Sequence changes in a nanobody against an archaeal ribosomal protein eL30

The target is the large ribosomal subunit protein eL30 from Candidatus Helarchaeota archaeon, a component of the ribosome; the sequence shown may be one domain of it. All structures and outcomes described here are computed predictions, and nothing has been measured.

Target sequence: MIDVDNAIKIALKTGTVQIGSKKSINLVKNDQGKLVIVANNCPKDILEELRANSKFSDIKIYQYKGSNWDLGFLCGKPFMISTLVVLDPGDSDILKLQEESSN

The site combines a strand and loop at Gln18 to Gly20, a helix that starts at Ser21 and includes Lys22, Lys23 and Ile25, a second helix with Asp45, Ile46 and Glu49, and the loop from Lys77 to Ser82. Asn41, Pro43, Asn68 and Trp69 lie at its edges. It therefore offers greasy surface (Ile19, Ile46, Phe79, Met80) beside positive charge (Lys22, Lys23) and negative charge (Asp45, Glu49).

The binder is a nanobody, numbered sequentially along the chain shown rather than by an antibody scheme.

Starting design: QVQLVESGGGLVQAGASLRLSCAASGSISSDDIEIMGWYRQAPGKQRELVAAIENILGSTNYADSVKGRFTISRDRAKNMVYLQMNSLKPEDTAVYYCNFAYFRRGEFEASWGQGTQVTVSS

The two are predicted to dock like this:
Amino acid sequence: MIDVDNAIKIALKTGTVQIGSKKSINLVKNDQGKLVIVANNCPKDILEELRANSKFSDIKIYQYKGSNWDLGFLCGKPFMISTLVVLDPGDSDILKLQEESSN
Amino acid sequence: QVQLVESGGGLVQAGASLRLSCAASGSISSDDIEIMGWYRQAPGKQRELVAAIENILGSTNYADSVKGRFTISRDRAKNMVYLQMNSLKPEDTAVYYCNFAYFRRGEFEASWGQGTQVTVSS
Repeated sequence: MIDVDNAIKIALKTGTVQIGSKKSINLVKNDQGKLVIVANNCPKDILEELRANSKFSDIKIYQYKGSNWDLGFLCGKPFMISTLVVLDPGDSDILKLQEESSN
Repeated sequence: QVQLVESGGGLVQAGASLRLSCAASGSISSDDIEIMGWYRQAPGKQRELVAAIENILGSTNYADSVKGRFTISRDRAKNMVYLQMNSLKPEDTAVYYCNFAYFRRGEFEASWGQGTQVTVSS
């Protein structure tokens, strides 16, 4: 059982994480990244775009339990974050969430 | 850096409408803007989300208290965001702030406007 908030923080500090819905969609479109994390209230249009672009890839989508406001705060940003992509987990165990994720 | 200029606030009676505008000044490409939003802060309360629009697809989020009455929109060519506020209530009285989050020099930054007062009388 993993502490998702802590895993995201460690990935941000020691790995490579791209925040932002535009950049996340582009990464998924190019089959880049290992895990997409979406906020619980990520707009449907954005989620559908991510799913449409990931259906033939190995990139899984994990739904975070918090809002995009909570996810922005977790990432130390003064704005909402609906989507982020883990490119390199660093020292985190964030990729264990792939087992709880879908395309 | 990027400066935001809000306009459109004022004093109105309950049931009236107002339209807020926010323009970004400075060198920023529309393609680098991630999300634009309106927040408000009433006296003695914390700043709260009113509405946000994600620039890539135009997807919106609204606070429950304004759903159906307020509409957020943007003009990508002008780097502007708008808030149409219909059926205004006294509880909508607050300072309204716009916020732009944008990508610059390899990372995301945010700017806040100075705020515009909206006062709704009975």

In its modelled complex, binder CDR1 places Asp31 against the target's Lys22 and Glu34 at Gly20 and Ser21. CDR2 covers Pro43, Asp45 and Ile46, chiefly through Glu54, Leu57 and Ser59, while Asn61 bonds to Asn68. CDR3 brings Phe103 to Lys23, and Ala101, Phe108 and Ala110 to Phe79. Each trial below applies its changes to the working design, which is replaced only when a variant ranks better.

Trial 1. The changes are Asn61→Asp in CDR2 and Ala101→Val in CDR3. The pair ranks far worse in the prediction, and the working design stays as it is. Before the changes, binder Asn61 hydrogen-bonds to the target's Asn68, and Ala101 sits against Phe79. Afterwards the model finds no placement it can trust, so no new contacts can be read. Valine's extra bulk at 101 may be hard to fit, but the trial does not separate the two changes.

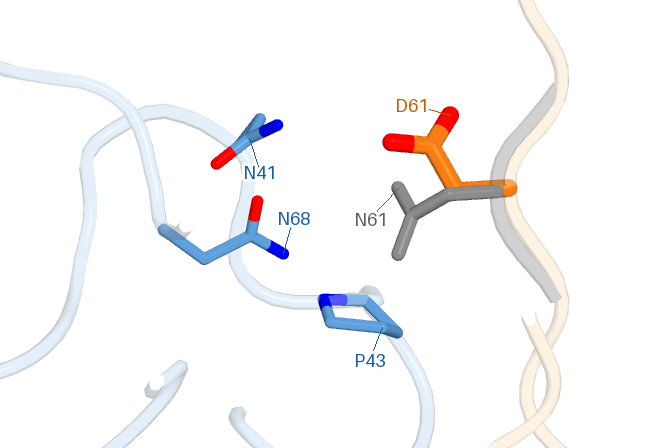
Binder change Asn61→Asp laid onto the earlier design's pose, near target Asn41, Pro43 and Asn68, with the old side chain gray, the new one orange and target residues blue. In every panel, a dashed line is a polar contact in that particular model; the text goes by what most predictions agree on, which may be fewer bonds.

Trial 2. Here Glu34→Leu in CDR1 joins Leu57→Gln in CDR2. The variant comes out far behind in the prediction and is set aside. Binder Glu34 packs on the target's Gly20 and hydrogen-bonds to the backbone of Ser21; Leu57 rests on Asp45 and Ile46. The variant has no reliable modelled pose. Leucine cannot make the side-chain hydrogen bond that glutamate makes, which may contribute, though the share owed to Gln57 is unknown.

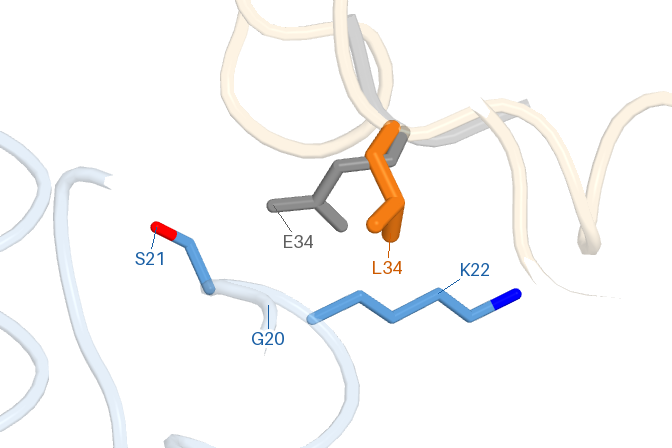
Binder change Glu34→Leu laid onto the earlier design's pose, near target Gly20, Ser21 and Lys22.

Trial 3. Ser59→Tyr in CDR2 is combined with Phe108→Val in CDR3. Predicted rank falls far below that of the working design, which is kept. Ser59 touches the target's Pro43 and Ile46, while Phe108 spreads over Ile19, Gly20, Lys23 and Phe79. With both replaced, the prediction does not settle on a dependable arrangement. One residue grows and the other shrinks, so either misfit could be responsible.

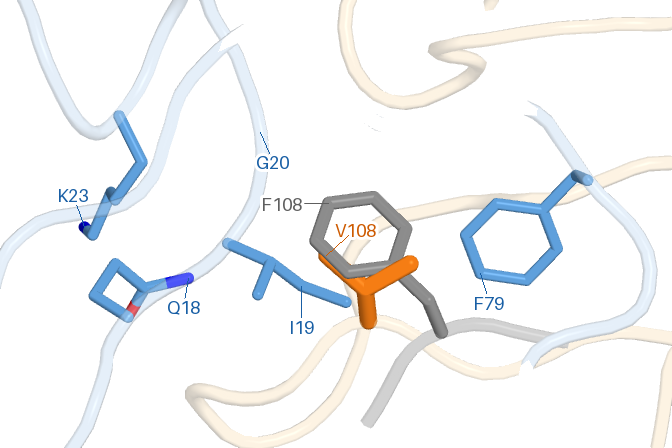
Binder change Phe108→Val, near target Gln18, Ile19, Gly20, Lys23 and Phe79.

Trial 4. A single change, Phe103→Tyr in CDR3, ranks far worse, and phenylalanine stays. Binder residue 103 packs on the target's Lys23 both before and after, and the added hydroxyl gains no listed partner. Elsewhere, binder Glu54 loses its hydrogen bond to Ser21. That one loss seems too small to explain so large a predicted drop, and the contacts offer nothing more.

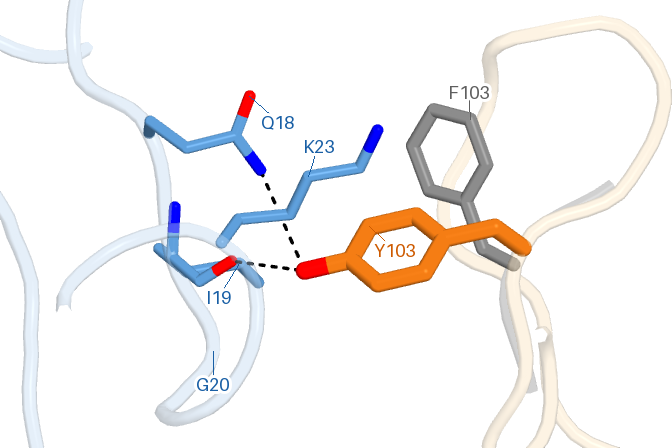
Binder change Phe103→Tyr, near target Gln18, Ile19, Gly20 and Lys23.

Trial 5. Ile35→Val in CDR1 and Asn61→Leu in CDR2 are made together. The result is behind in the prediction, by a plain margin rather than a large one, and neither change is carried forward. Val35 still packs on the target's Met80, but Leu61 gives up the hydrogen bond to Asn68 and only grazes Asn41 and Asn68. Binder Leu49 also loses Met80, and Glu54 loses Ser21 and Pro43. A greasy leucine facing two polar asparagines is probably a poor match, although Val35 may share the blame.

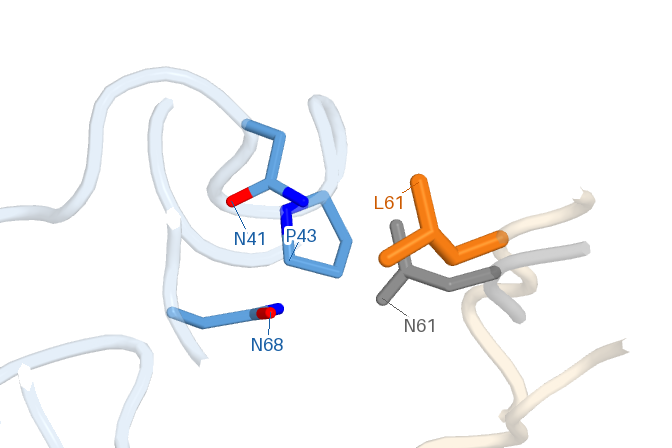
Binder change Asn61→Leu, near target Asn41, Pro43 and Asn68.

Trial 6. Leu57→Phe in CDR2 and Asn99→Gln in CDR3 enter together. This variant ranks better, and both changes pass into the working design. Leu57 packs on the target's Asp45 and Ile46; Phe57 keeps both and reaches Glu49. Asn99 makes only marginal contact with Pro78 and Phe79, whereas the Gln99 side chain hydrogen-bonds to the backbone of Pro78. Asn61 now packs on Met80. Against this, Glu54 loses Ser21 and Ile46, and Ser59 loses Ile46. The longer side chains plausibly help by reaching more of the target, but the trial cannot divide the gain between them.

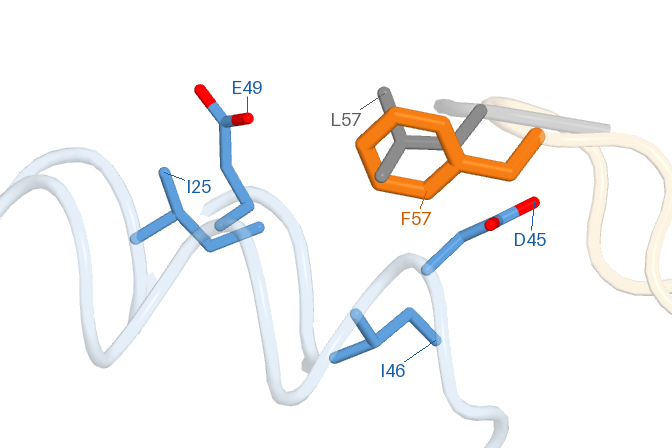
Binder change Leu57→Phe, near target Ile25, Asp45, Ile46 and Glu49.

Trial 7. Asn61→Ile in CDR2 is paired with Phe108→Trp in CDR3. The pair comes out behind in the prediction, so the working design is unchanged. Trp108 keeps its packing on the target's Ile19, Gly20, Lys23 and Phe79, and its side chain adds a hydrogen bond to the backbone of Ile19, but the backbone bond from residue 108 to Lys77 disappears. Ile61 has only slight contact with Asn68 and Met80, where Asn61 had packed on Met80. Binder Ile35 loses Phe79, and Glu54 exchanges its bond to Ser82 for packing on Ile46. Tryptophan's size may disturb the neighboring contacts, but that remains a guess.

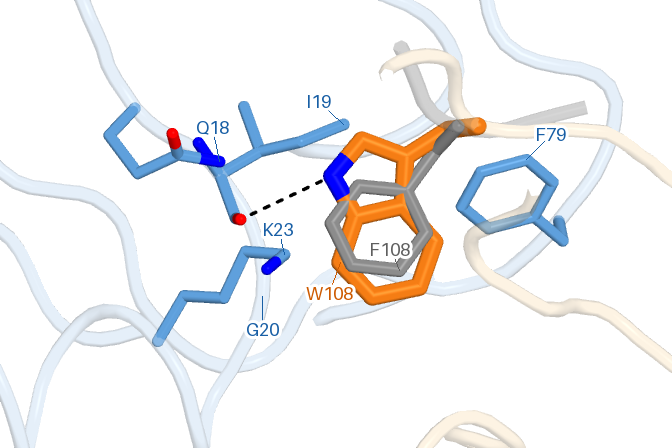
Binder change Phe108→Trp, near target Gln18, Ile19, Gly20, Lys23 and Phe79.

Trial 8. Phe103→Tyr in CDR3 is tried again, now beside Phe57 and Gln99. It ranks worse, less severely than in trial 4, and is not kept. This time the Tyr103 side chain hydrogen-bonds to the backbone of the target's Ile19 while still packing on Lys23, and binder Glu34 gains a bond to the backbone of Lys22. In exchange, Ile35 loses Phe79 and Phe108 loses Lys23. The new polar contacts may not repay the lost packing.

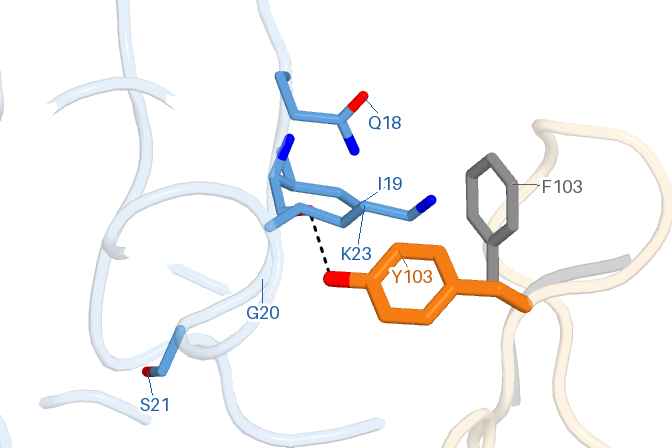
Binder change Phe103→Tyr, near target Gln18, Ile19, Gly20, Ser21 and Lys23.

Trial 9. Ser59→Asp in CDR2 goes in with Phe108→Val in CDR3. Together they rank better, and both join the working design. Asp59 still packs on the target's Pro43 but lies close to Asp45, a like charge that should be mildly unfavorable. Val108 keeps Ile19 and Phe79 and gives up Gly20, Lys23 and the backbone bond to Lys77. Meanwhile Glu34 gains bonds to the backbone of Lys22 and Lys23, and Ile56 packs on Ile46. Those gains may outweigh the losses. Val108 also appeared in trial 3, beside Tyr59, so its effect appears to depend on its surroundings or its partner change.

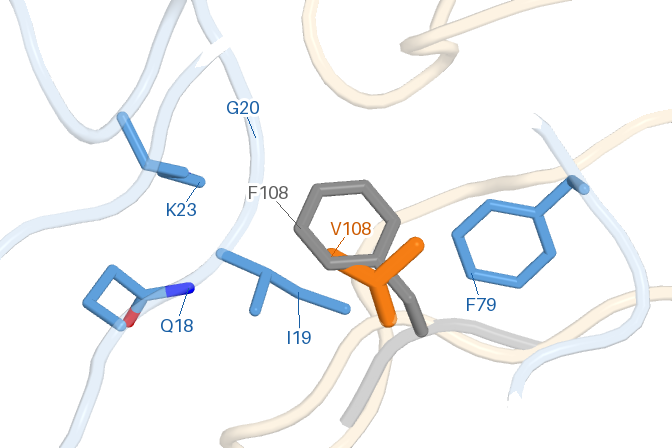
Binder change Phe108→Val, near target Gln18, Ile19, Gly20, Lys23 and Phe79.

Trial 10. Asp31→Leu in CDR1 and Phe57→Asn in CDR2 are tested as a pair. The variant falls far behind in the prediction and is dropped. Asp31 forms a salt bridge with the target's Lys22 as well as a backbone hydrogen bond, and Phe57 covers Asp45, Ile46 and Glu49. No trustworthy pose emerges for the variant. Leucine cannot form the salt bridge and asparagine offers little greasy surface, so both changes are plausible causes.

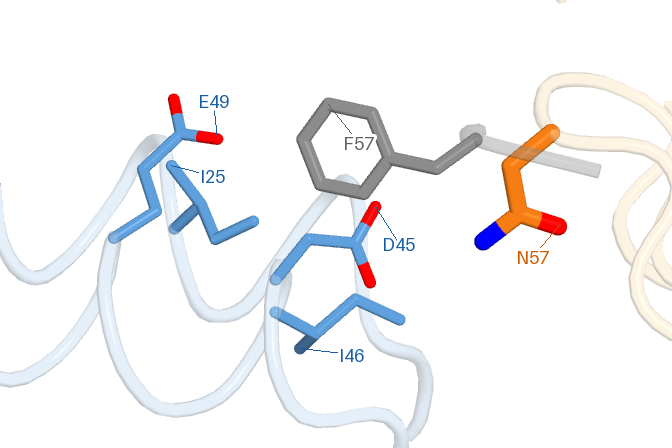
Binder change Phe57→Asn, near target Ile25, Asp45, Ile46 and Glu49.

Trial 11. Asp59→Arg in CDR2 accompanies Ala101→Val in CDR3. This pair ranks far worse, leaving the working design in place. On charge alone, arginine might be expected to suit the target's Asp45 better than Asp59 does. The model nevertheless gives no confident arrangement, so any such pairing cannot be confirmed. Ala101, which packs on Phe79, is enlarged at the same time, and the cause stays unresolved.

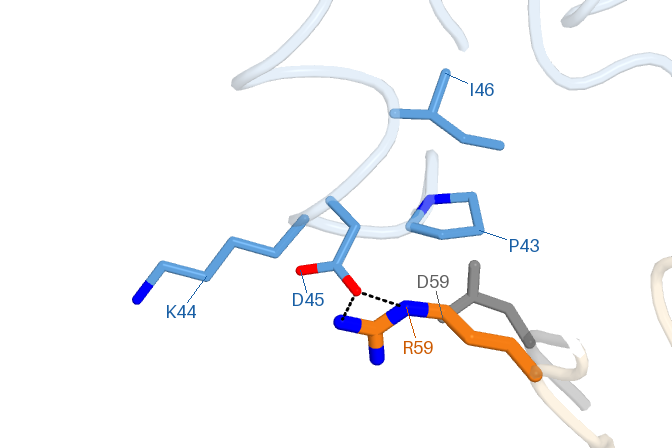
Binder change Asp59→Arg, near target Pro43, Lys44, Asp45 and Ile46.

Trial 12. Ala101→Tyr in CDR3 is made alone. It ranks far worse, and alanine is retained. Ala101 packs on the target's Phe79, and with tyrosine there the predicted pose is no longer reliable. Because nothing else changes, the drop belongs to this substitution; a large ring probably does not fit where a methyl group did.

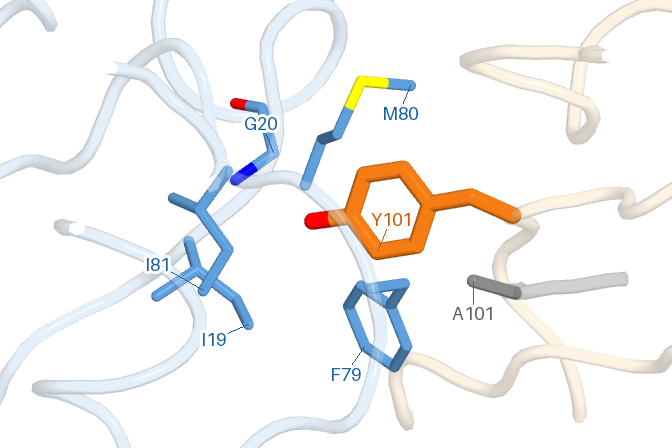
Binder change Ala101→Tyr, near target Ile19, Gly20, Phe79, Met80 and Ile81.

Trial 13. Phe57→Ser in CDR2 and Gln99→Asn in CDR3 come together. The prediction places them far behind, and neither is adopted. Phe57 packs on the target's Asp45, Ile46 and Glu49, and the Gln99 side chain bonds to the backbone of Pro78. The variant yields no pose worth interpreting. Serine is too small and polar to replace the ring's packing, which is a likely factor, though the shorter Asn99 may matter too.

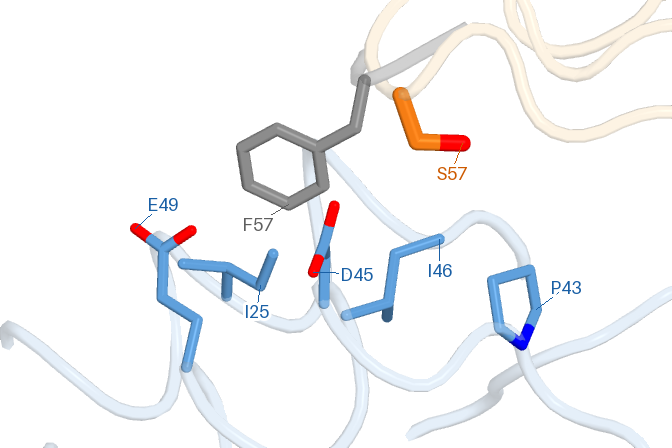
Binder change Phe57→Ser, near target Ile25, Pro43, Asp45, Ile46 and Glu49.

Trial 14. Phe57→Asn in CDR2 is now made by itself. It ranks far worse, and Phe57 remains. The contacts at stake are again the target's Asp45, Ile46 and Glu49, and again the model loses a dependable pose. This isolates the substitution: asparagine at 57 is enough to produce a large predicted drop, probably because it cannot replace the aromatic packing.

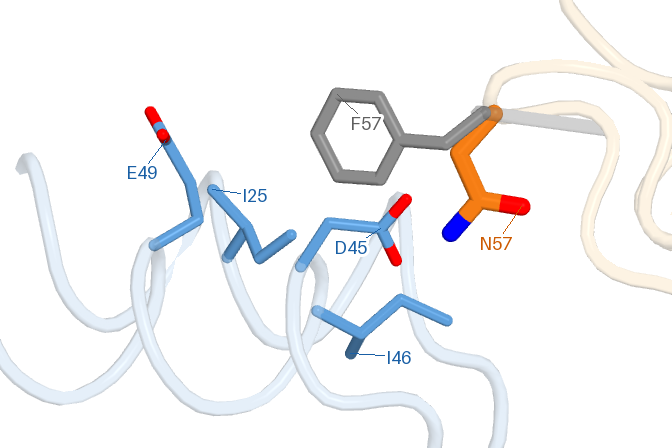
Binder change Phe57→Asn laid onto the earlier design's pose, near target Ile25, Asp45, Ile46 and Glu49.

Trial 15. Phe103→Tyr in CDR3 returns once more, now with Asp59 and Val108 in place. This time it ranks better, and Tyr103 enters the working design. Phe103 packs on the target's Lys23 alone; Tyr103 packs on Lys22 and Lys23, and its side chain hydrogen-bonds to the backbone of both. Asp31 loses its salt bridge with Lys22, and Glu34 its bond to the backbone of Lys23. The hydroxyl probably pays off here because it finds partners without the packing losses seen in trial 8.

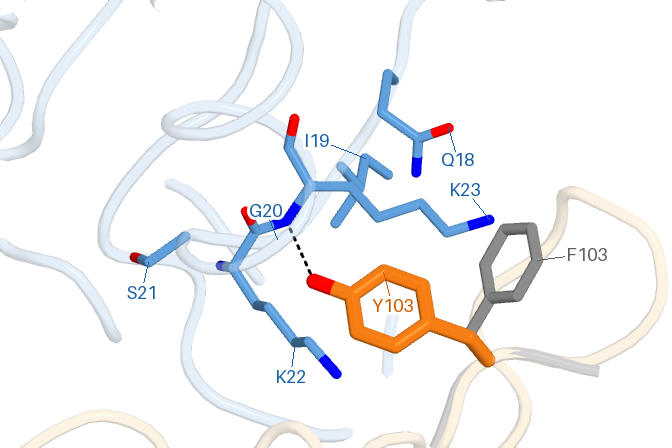
Binder change Phe103→Tyr, near target Gln18, Ile19, Gly20, Ser21, Lys22 and Lys23.

Trial 16. Phe57→Leu in CDR2 is joined by Tyr103→Ala in CDR3. The pair ranks far worse, and the working design holds. Phe57 covers the target's Asp45, Ile46 and Glu49, while Tyr103 packs on and bonds to Lys22 and Lys23. No confident pose survives the changes. Alanine can supply neither the ring nor the hydroxyl of Tyr103, a probable contributor, but Leu57 changes as well.

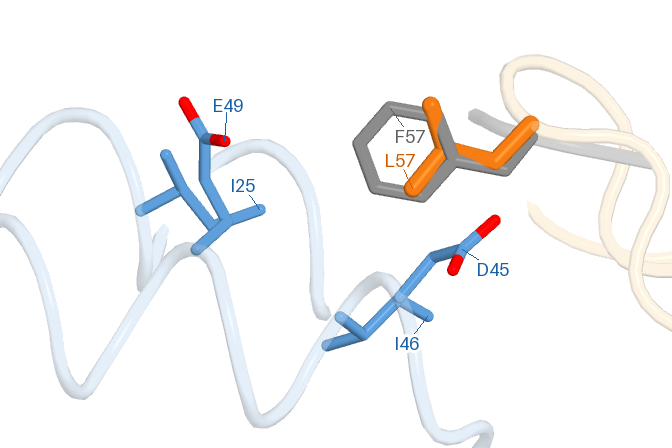
Binder change Phe57→Leu, near target Ile25, Asp45, Ile46 and Glu49.

Trial 17. Glu34→Tyr in CDR1 is combined with Tyr103→Trp in CDR3. It comes out far behind in the prediction, and both residues are left alone. Glu34 packs on the target's Gly20 and bonds to the backbone of Ser21 and Lys22; Tyr103 engages Lys22 and Lys23. The model cannot place the variant with confidence. Two bulkier rings in neighboring parts of the site may be too much to accommodate, but the trial does not show which one matters.

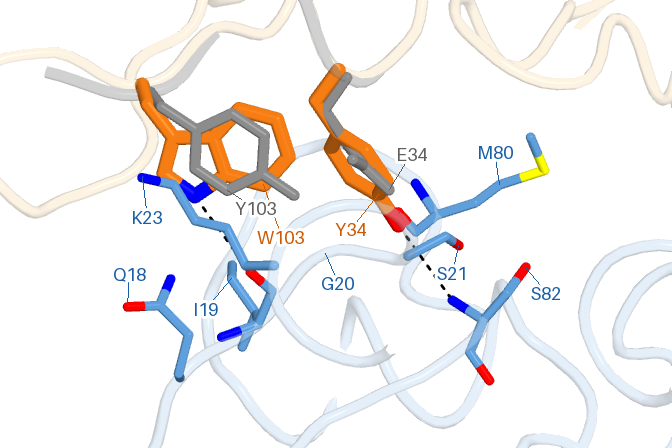
Binder changes Tyr103→Trp and Glu34→Tyr, near target Gln18, Ile19, Gly20, Ser21, Lys23, Met80 and Ser82.

The best design overall is the one reached in trial 15. It carries Leu57→Phe, Ser59→Asp, Asn99→Gln, Phe103→Tyr and Phe108→Val, and it ranks far better than the starting design in a confidently predicted complex.

Final design: QVQLVESGGGLVQAGASLRLSCAASGSISSDDIEIMGWYRQAPGKQRELVAAIENIFGDTNYADSVKGRFTISRDRAKNMVYLQMNSLKPEDTAVYYCQFAYYRRGEVEASWGQGTQVTVSS

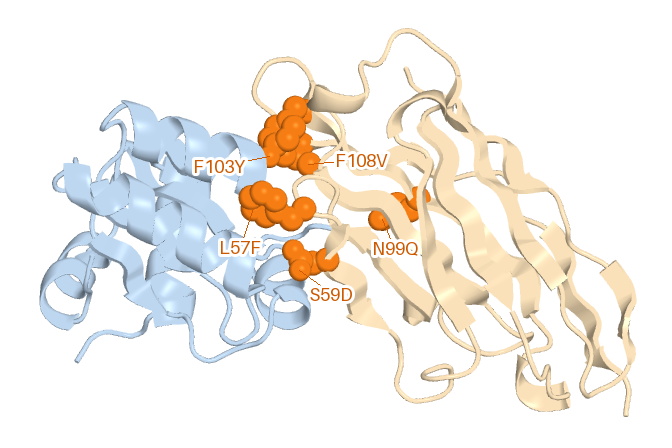
The whole final complex, with the target pale blue, the binder pale orange and the side chains that differ from the start shown as orange spheres.

What this target wants from a binder

The predictions favor a large aromatic side chain at binder position 57, against the target's Asp45, Ile46 and Glu49. Asparagine there fails on its own, and glutamine and serine fare badly in pairs. Position 101, facing Phe79, favors small alanine: tyrosine alone ranks far worse, and both pairs containing valine do too.

Position 103 suits tyrosine, which can pack on Lys22 and Lys23 and bond to their backbone, but only in the right setting, since the same change ranks worse in two earlier backgrounds. Position 108 needs a greasy side chain against Ile19 and Phe79. Valine serves in the final design, though its record is mixed and always tied to a partner change.

Glu34 is best left as a hydrogen-bonding residue for the backbone of Ser21 and Lys22; leucine and tyrosine there appear only in pairs that rank far worse. Gln99, bonding to the backbone of Pro78, arrives in a favorable pair. Asn61 is also worth keeping, as every pair that replaces it ranks worse. Asp59 is tolerated despite its closeness to Asp45, and its own contribution is unproven.

What the predictions advise against is polar replacement at 57, added bulk at 101, and judging a change from one background alone.